Researcher: The target is a nucleotidyltransferase from Ignavibacteriota: MAEIPDNVKNIIEKLISKLEINQIRIDKAILFGSYAEGKYDEWSDIDLALVSKDFSGSRFYDNLKVLDAALDIDSGISPMTYLPDDFTPDNLFVRDILRKGIQIR

The starting binder is a nanobody, numbered sequentially along its chain: QVQLVESGGGLVQAGGTLKLSCAASGSTFGIYRMAWYRQAPGKQRELVASITPNGLTRYADSVKGRFTISKDNAENTLYLRMNSLKPEDTAVYYCKAHQLESDYPYRYWGQGTQVTVSS

Predicted structure:
Amino acid sequence: MAEIPDNVKNIIEKLISKLEINQIRIDKAILFGSYAEGKYDEWSDIDLALVSKDFSGSRFYDNLKVLDAALDIDSGISPMTYLPDDFTPDNLFVRDILRKGIQIR
Amino acid sequence: QVQLVESGGGLVQAGGTLKLSCAASGSTFGIYRMAWYRQAPGKQRELVASITPNGLTRYADSVKGRFTISKDNAENTLYLRMNSLKPEDTAVYYCKAHQLESDYPYRYWGQGTQVTVSS
């Protein structure tokens, strides 16, 4: 089981808390990409899948909302936002996230 | 799909000013989070500044108050104005684009432009 650096886990938890204060309940948060695969360095993006029924369904708008919430936390957060109905194995990218990712929530 | 080309680097005296440009081709600039990174010899690449599609900016503490990131969506060009340059700002500066609209988080990097600040 891959170990996540403590600072990365802390960054993600701060982001989730800020989103929930702003009325965006996070149903799932899954770390993927280099951090999930243990291939990261200090400047790697934090690739984070976020699933919420409170998202609008516009990935551009929802991703920007997450980036705004992350403003004072970490600029390296790379969100992929989903409505629950869109976060299924039918999507090959989502299938990879489910297979390789590390679920934080 | 997107190509990024940096320019404007060079040799400058400490206390001087440079303006870096990053020209983008192949896509609409307004859907990207844009950033400048730099890498000094023997060091890891670090974030310098970033700007969201709606204009929110962030700066590394080491450059805050001295550097200004901006963009021109009509020209598909990202800028970094660097004032009060110090020898520790010597690095290769890279432009990065992160697409926010796609089903996949595409990221693109430029080839870099060298900035050298002499004391």

How does it sit?

Modeller: Every structure and outcome here is computed, with nothing measured in an assay. The binder's Arg33, Thr52, Pro53 and Leu100 cover a hydrophobic helical patch formed by the target's Phe60, Leu64 and Leu67. In CDR3, Lys96 and Arg107 form salt bridges with target Asp45, while Tyr104 and Pro105 rest on target Phe93. The framework touches target Trp43.

Researcher: How does the variant with T52Y and D103L fare against the start?

Modeller: It is predicted to fare worse. Originally, CDR2's Thr52 lies against target Leu64 and CDR3's Asp103 pairs with target Arg59. The variant has no reliable pose, so the contacts cannot say which replacement hurts. The start remains the incumbent.

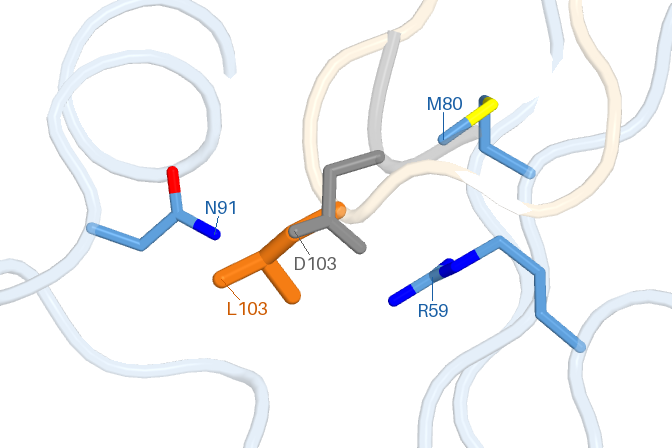
D103L near target Arg59, Met80 and Asn91, with the old side chain gray, the new one orange and target residues blue. Each close-up shows one of several predicted models, with close polar atoms joined by dashes; a bond that most other predictions lack is treated as absent in the text.

Researcher: Would you expect I31Y with R107L to loosen the hold?

Modeller: No, the predicted hold is about unchanged, and neither is kept. In CDR1, tyrosine meets target Phe60, which isoleucine only grazes. In CDR3, leucine gives up arginine's salt bridges to target Asp45 and Asp47. Gain and loss may cancel.

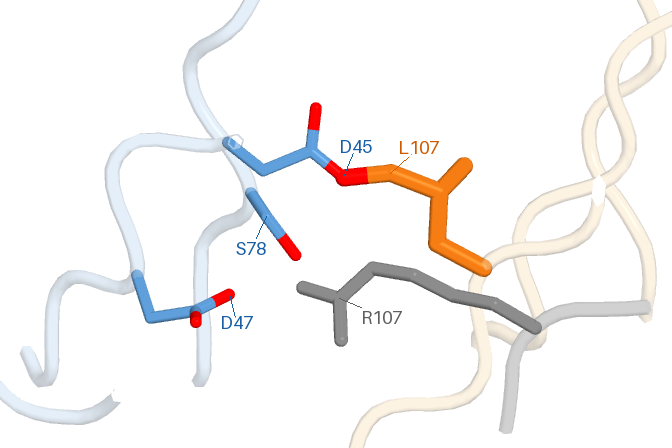
R107L beside target Asp45, Asp47 and Ser78.

Researcher: Where does R33L with P53A land relative to the incumbent?

Modeller: Above it in the predictions, so both carry forward. Leu33 in CDR1 loses arginine's hydrogen bonds to the target backbone but stays on target Leu67, a plausible home for an uncharged side chain. Ala53 in CDR2 keeps target Phe60 and releases Leu64. The pose shifts, bringing the binder's Tyr32 onto target Phe60, Asn63 and Leu64, which may explain the gain.

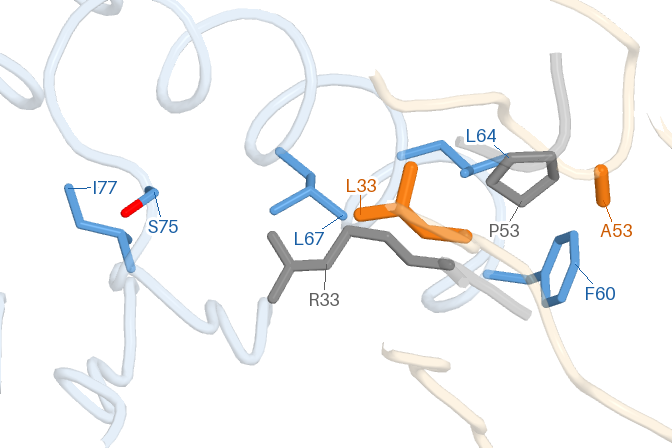
R33L and P53A with target Phe60, Leu64, Leu67, Ser75 and Ile77.

Researcher: Claim: P105L with R107K binds better than the incumbent. Agree?

Modeller: Disagree; predicted binding is about equal, and the incumbent stays. In CDR3, Leu105 keeps target Met80 but loses Phe93. Lys107 drops the hydrogen bond to target Ser78 yet retains the bridges to Asp45 and Asp47, as its positive charge allows.

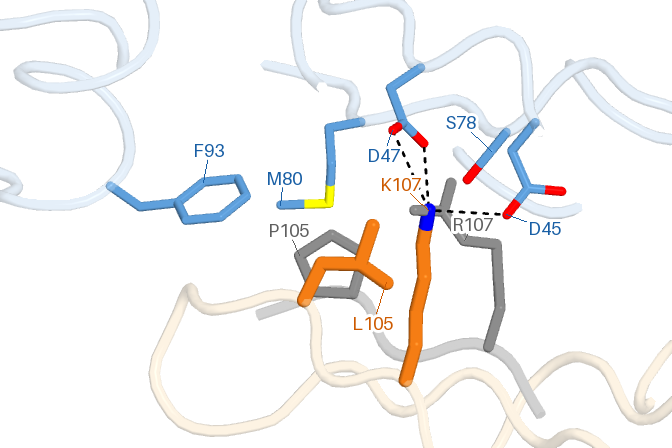
P105L and R107K with target Asp45, Asp47, Met80 and Phe93.

Researcher: With Y32R and L100I, does the binder become less sticky?

Modeller: Yes, far less in the predictions, and both are dropped. The incumbent's Tyr32 covers the helical patch, and its Leu100 touches target Arg59, Phe60 and Met80. No dependable pose emerges for the variant. A charge may sit badly on that greasy patch, though isoleucine's different branching could also matter.

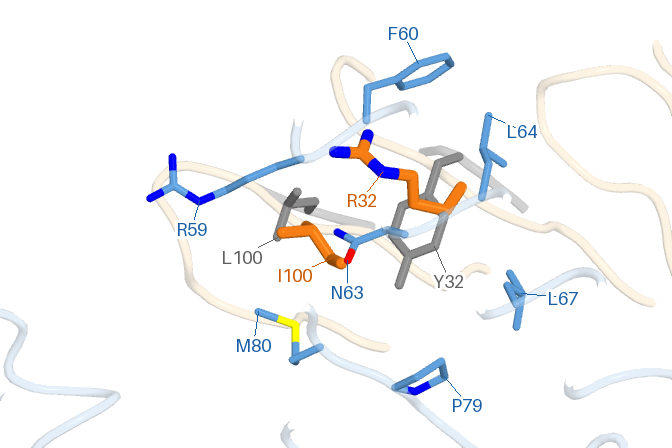
Y32R and L100I with target Arg59, Phe60, Leu64, Leu67 and Met80.

Researcher: How does Y32F with R107H fare?

Modeller: Worse, as modelled, so neither stays. The binder's Phe32 has no consistent contact, whereas tyrosine spans the patch. His107 hydrogen-bonds to target Asp45 and Ser78 but, being mostly neutral, forms no salt bridges. Either loss could contribute.

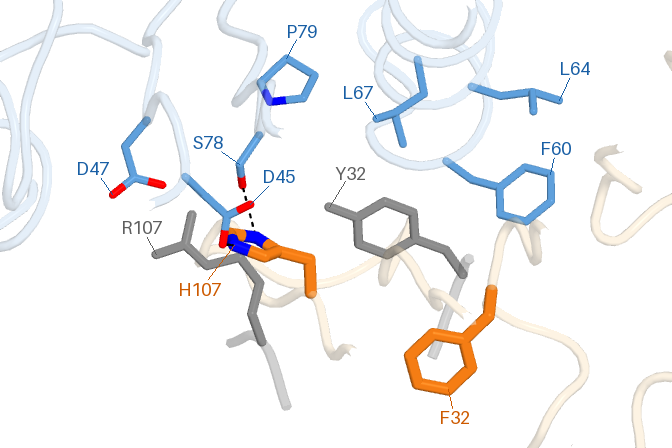
Y32F and R107H with target Asp45, Asp47, Phe60, Leu64 and Leu67.

Researcher: Would you expect Y32R with L33F to loosen the hold?

Modeller: Yes, the predicted hold loosens greatly, and the incumbent stands. Both CDR1 positions touch target Leu67 beforehand; afterwards the pose is uncertain. Y32R is common to both steep declines, making it the likelier cause, although it never appears alone.

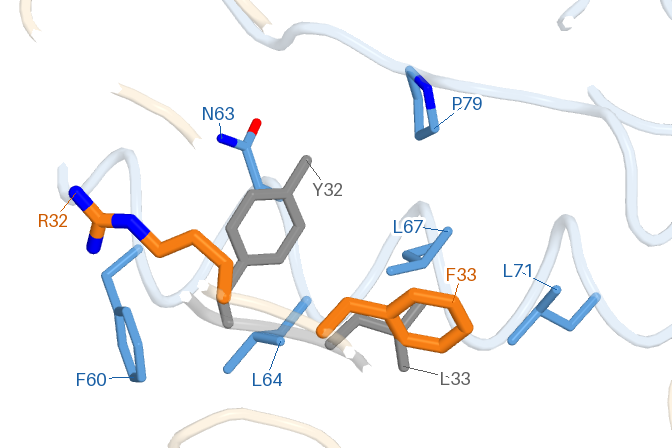
Y32R and L33F with target Phe60, Leu64, Leu67 and Leu71.

Researcher: Where does H98R with Y104W land?

Modeller: Above the incumbent in predicted binding, and both CDR3 replacements are kept. His98 barely reaches target Ser78. The longer, charged arginine lies against it, bridges to target Asp45 and hydrogen-bonds to the backbone of target Ile77. Trp104 offers target Phe93 a broader ring than tyrosine does. Either could help.

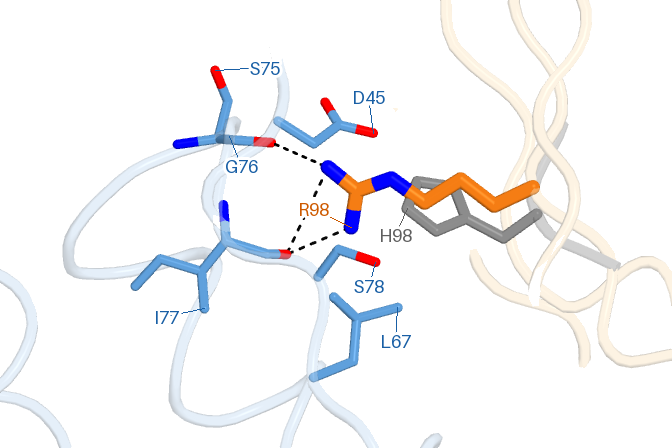
H98R with target Asp45, Ile77 and Ser78.

Researcher: Claim: L33M with P105A is a better binder. Agree?

Modeller: Disagree; it is predicted to bind worse and is set aside. Met33 touches target Leu67 just as leucine does. Ala105 keeps target Met80 but loses Phe93. The smaller side chain may cover too little, though the earlier Leu105 variant loses Phe93 without declining.

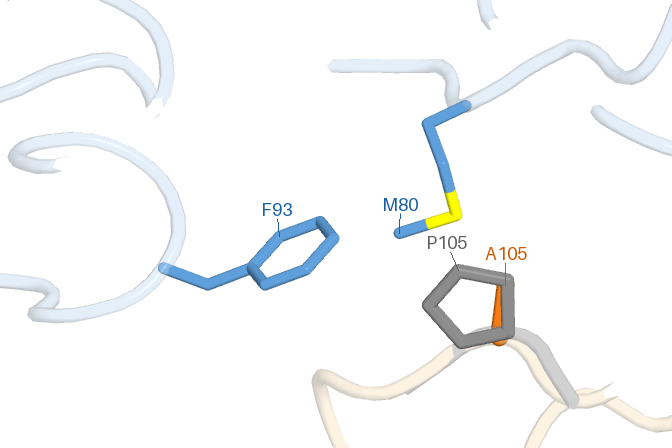
P105A beside target Met80 and Phe93.

Researcher: With D103N and P105R, is the binder less sticky?

Modeller: Yes, according to the model, so neither is kept. Asn103 trades the salt bridge to target Arg59 for hydrogen bonds to Arg59 and Asn91. Arg105 leaves target Phe93 but reaches the target's Phe32 and bridges to Asp47. The added contacts don't explain the decline; partly burying a charge might.

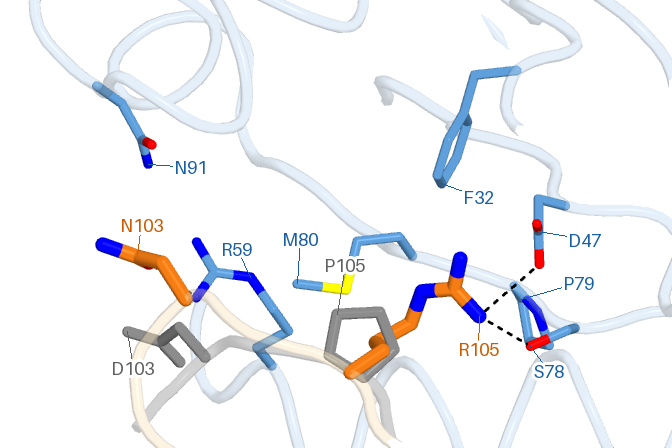
D103N and P105R with target Phe32, Asp47, Arg59, Met80 and Asn91.

Researcher: How does N54D fare?

Modeller: About equally in the predictions, so asparagine stays. This CDR2 position touches target Leu64 either way. Aspartate puts a negative charge near target Asp68, but any repulsion appears mild or offset.

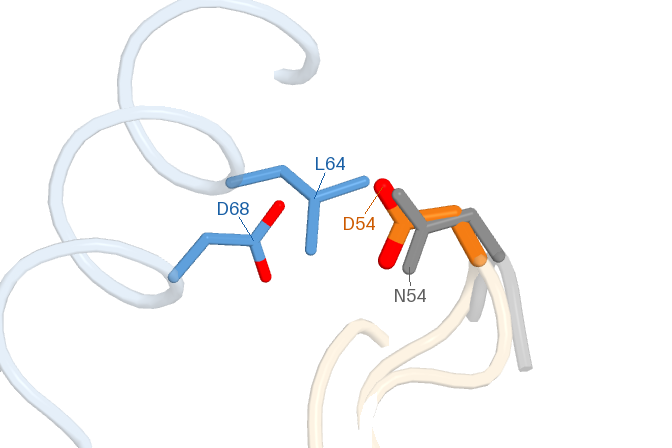
N54D beside target Leu64 and Asp68.

Researcher: Would you expect L56I to loosen the hold?

Modeller: No, it is predicted to tighten it, and joins the incumbent. In CDR2, leucine presses on target Asp68, while isoleucine only brushes it. Target Leu64 also swaps partners, from the binder's Thr52 to Ala53. Branching nearer the backbone may reseat the loop, but the contacts offer no clear explanation.

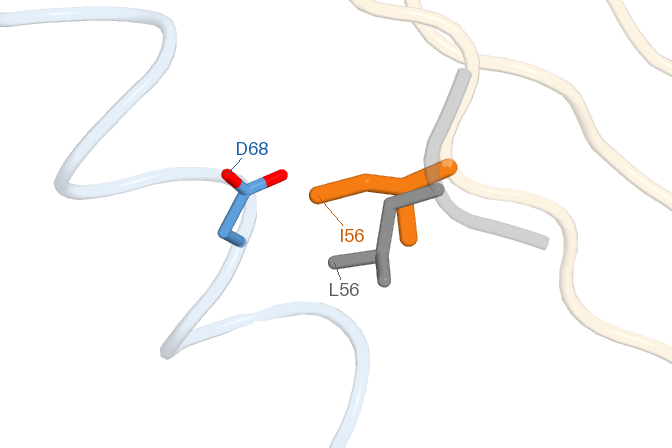
L56I beside target Asp68.

Researcher: Where does Y32F with I56K land?

Modeller: Below the incumbent, as computed, and both are discarded. The binder's Phe32 keeps target Phe60 and Leu67 but loses Leu64. Lys56 lies against target Asp68 without forming a salt bridge. Both Y32F variants decline, hinting that tyrosine's hydroxyl matters, although neither isolates it.

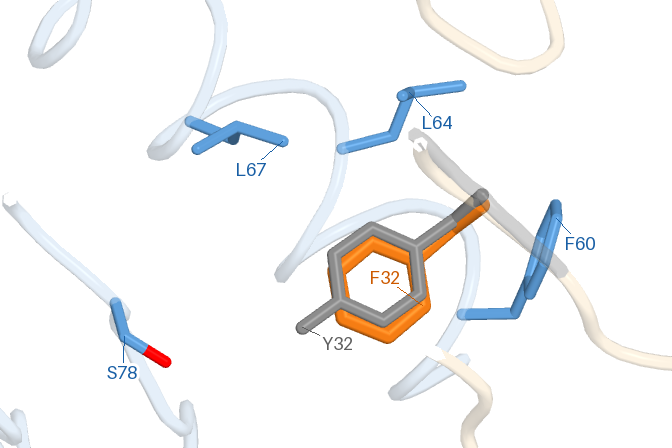
Y32F with target Phe60, Leu64 and Leu67.

Researcher: Claim: D103I with P105M binds better. Agree?

Modeller: Agree, it is predicted to, and both carry forward. Ile103 gives up the bridge to target Arg59 and rests on Asn91. Met105 keeps target Phe93 and exchanges Met80 for the target's Phe32. A long, flexible, nonpolar side chain plausibly suits those rings, but the credit belongs to the pair.

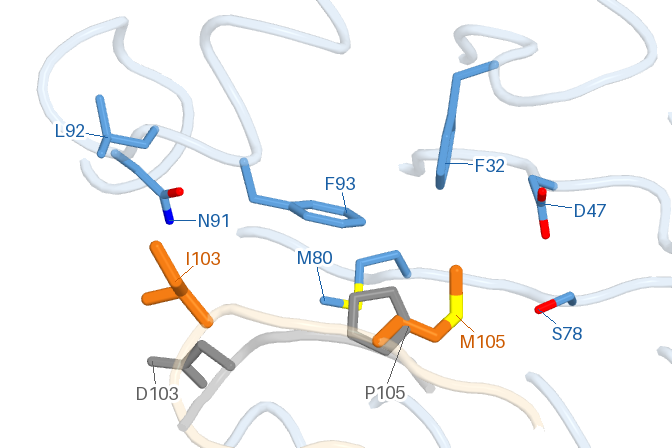
D103I and P105M with target Phe32, Met80, Asn91 and Phe93.

Researcher: With S102R and M105L, does the binder become less sticky?

Modeller: Yes, the predicted drop is large, and the incumbent stays. In CDR3, Ser102 hardly touches target Arg59; Arg102 hydrogen-bonds to it through the backbone, but may bring like charges together. Leu105 keeps target Phe93 and swaps the target's Phe32 for Met80. Leucine is tolerated earlier in place of proline, so Arg102 may share the blame.

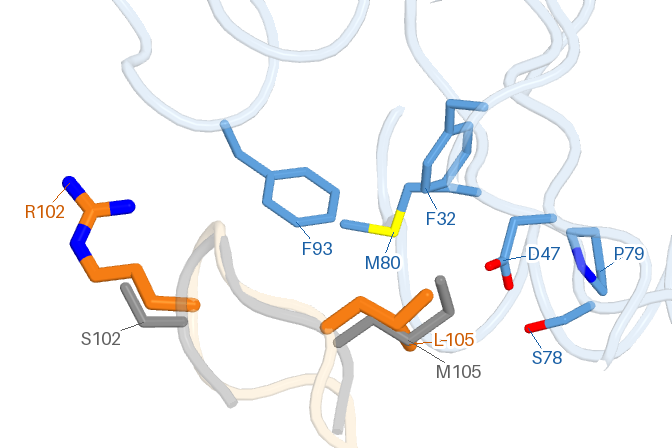
S102R and M105L with target Phe32, Met80 and Phe93.

Researcher: How does L33F with R58A fare?

Modeller: Better in the predictions, and both are kept. Phe33 extends leucine's contact with target Leu67 to Leu71 and Ser75. In CDR2, Ala58 stays on target Leu71 but loses arginine's salt bridge to Asp72 and hydrogen bond to the Asp68 backbone. The binder's Ser50 gains a hydrogen bond to target Ser75. Wider packing may outweigh the polar losses, which also points to Y32R as the trouble in the earlier Phe33 variant.

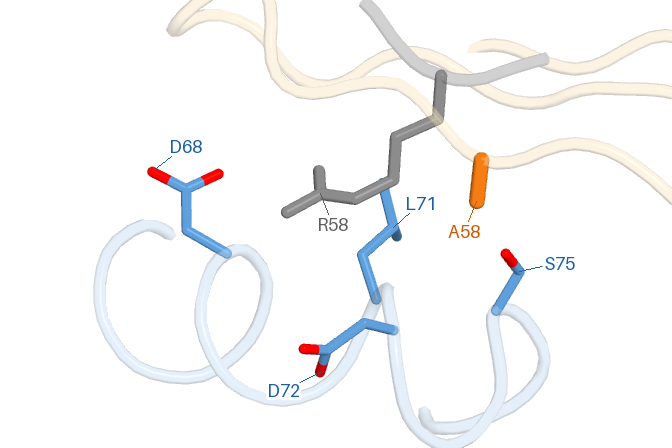
R58A with target Asp68, Leu71, Asp72 and Ser75.

Researcher: Which design is best overall?

Modeller: That last variant, predicted to bind far better than the start, with a confidently modelled interface. It carries R33F, P53A, L56I, R58A, H98R, D103I, Y104W and P105M: QVQLVESGGGLVQAGGTLKLSCAASGSTFGIYFMAWYRQAPGKQRELVASITANGITAYADSVKGRFTISKDNAENTLYLRMNSLKPEDTAVYYCKARQLESIWMYRYWGQGTQVTVSS

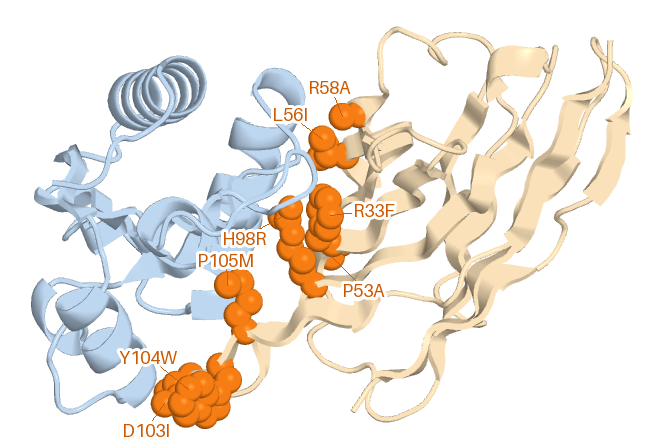
The final complex, with the target pale blue, the binder pale orange and side chains that differ from the start as orange spheres.

Researcher: What does this target want from a binder?

Modeller: The predictions favor aromatic cover on the target's Phe60, Leu64, Leu67 and Leu71, supplied by the binder's Tyr32 and Phe33 and flanked by Leu100, Ile56 and small residues at 53 and 58. They favor positive side chains toward target Asp45 and Asp47, from Lys96, Arg98 and Arg107, although 107 tolerates some change. Around the target's Phe32, Met80, Asn91 and Phe93, they favor hydrophobic ones: Ile103, Trp104 and Met105. Framework aromatics cover target Trp43.

They argue against replacing the binder's Tyr32, especially with arginine, and against arginine at 102 or 105, alanine at 105 and lysine at 56. Those warnings all come from paired replacements, so each is an inference. Finally, a salt bridge is not automatically worth keeping: variants that lose those at binder positions 58 and 103 can still improve in predicted binding.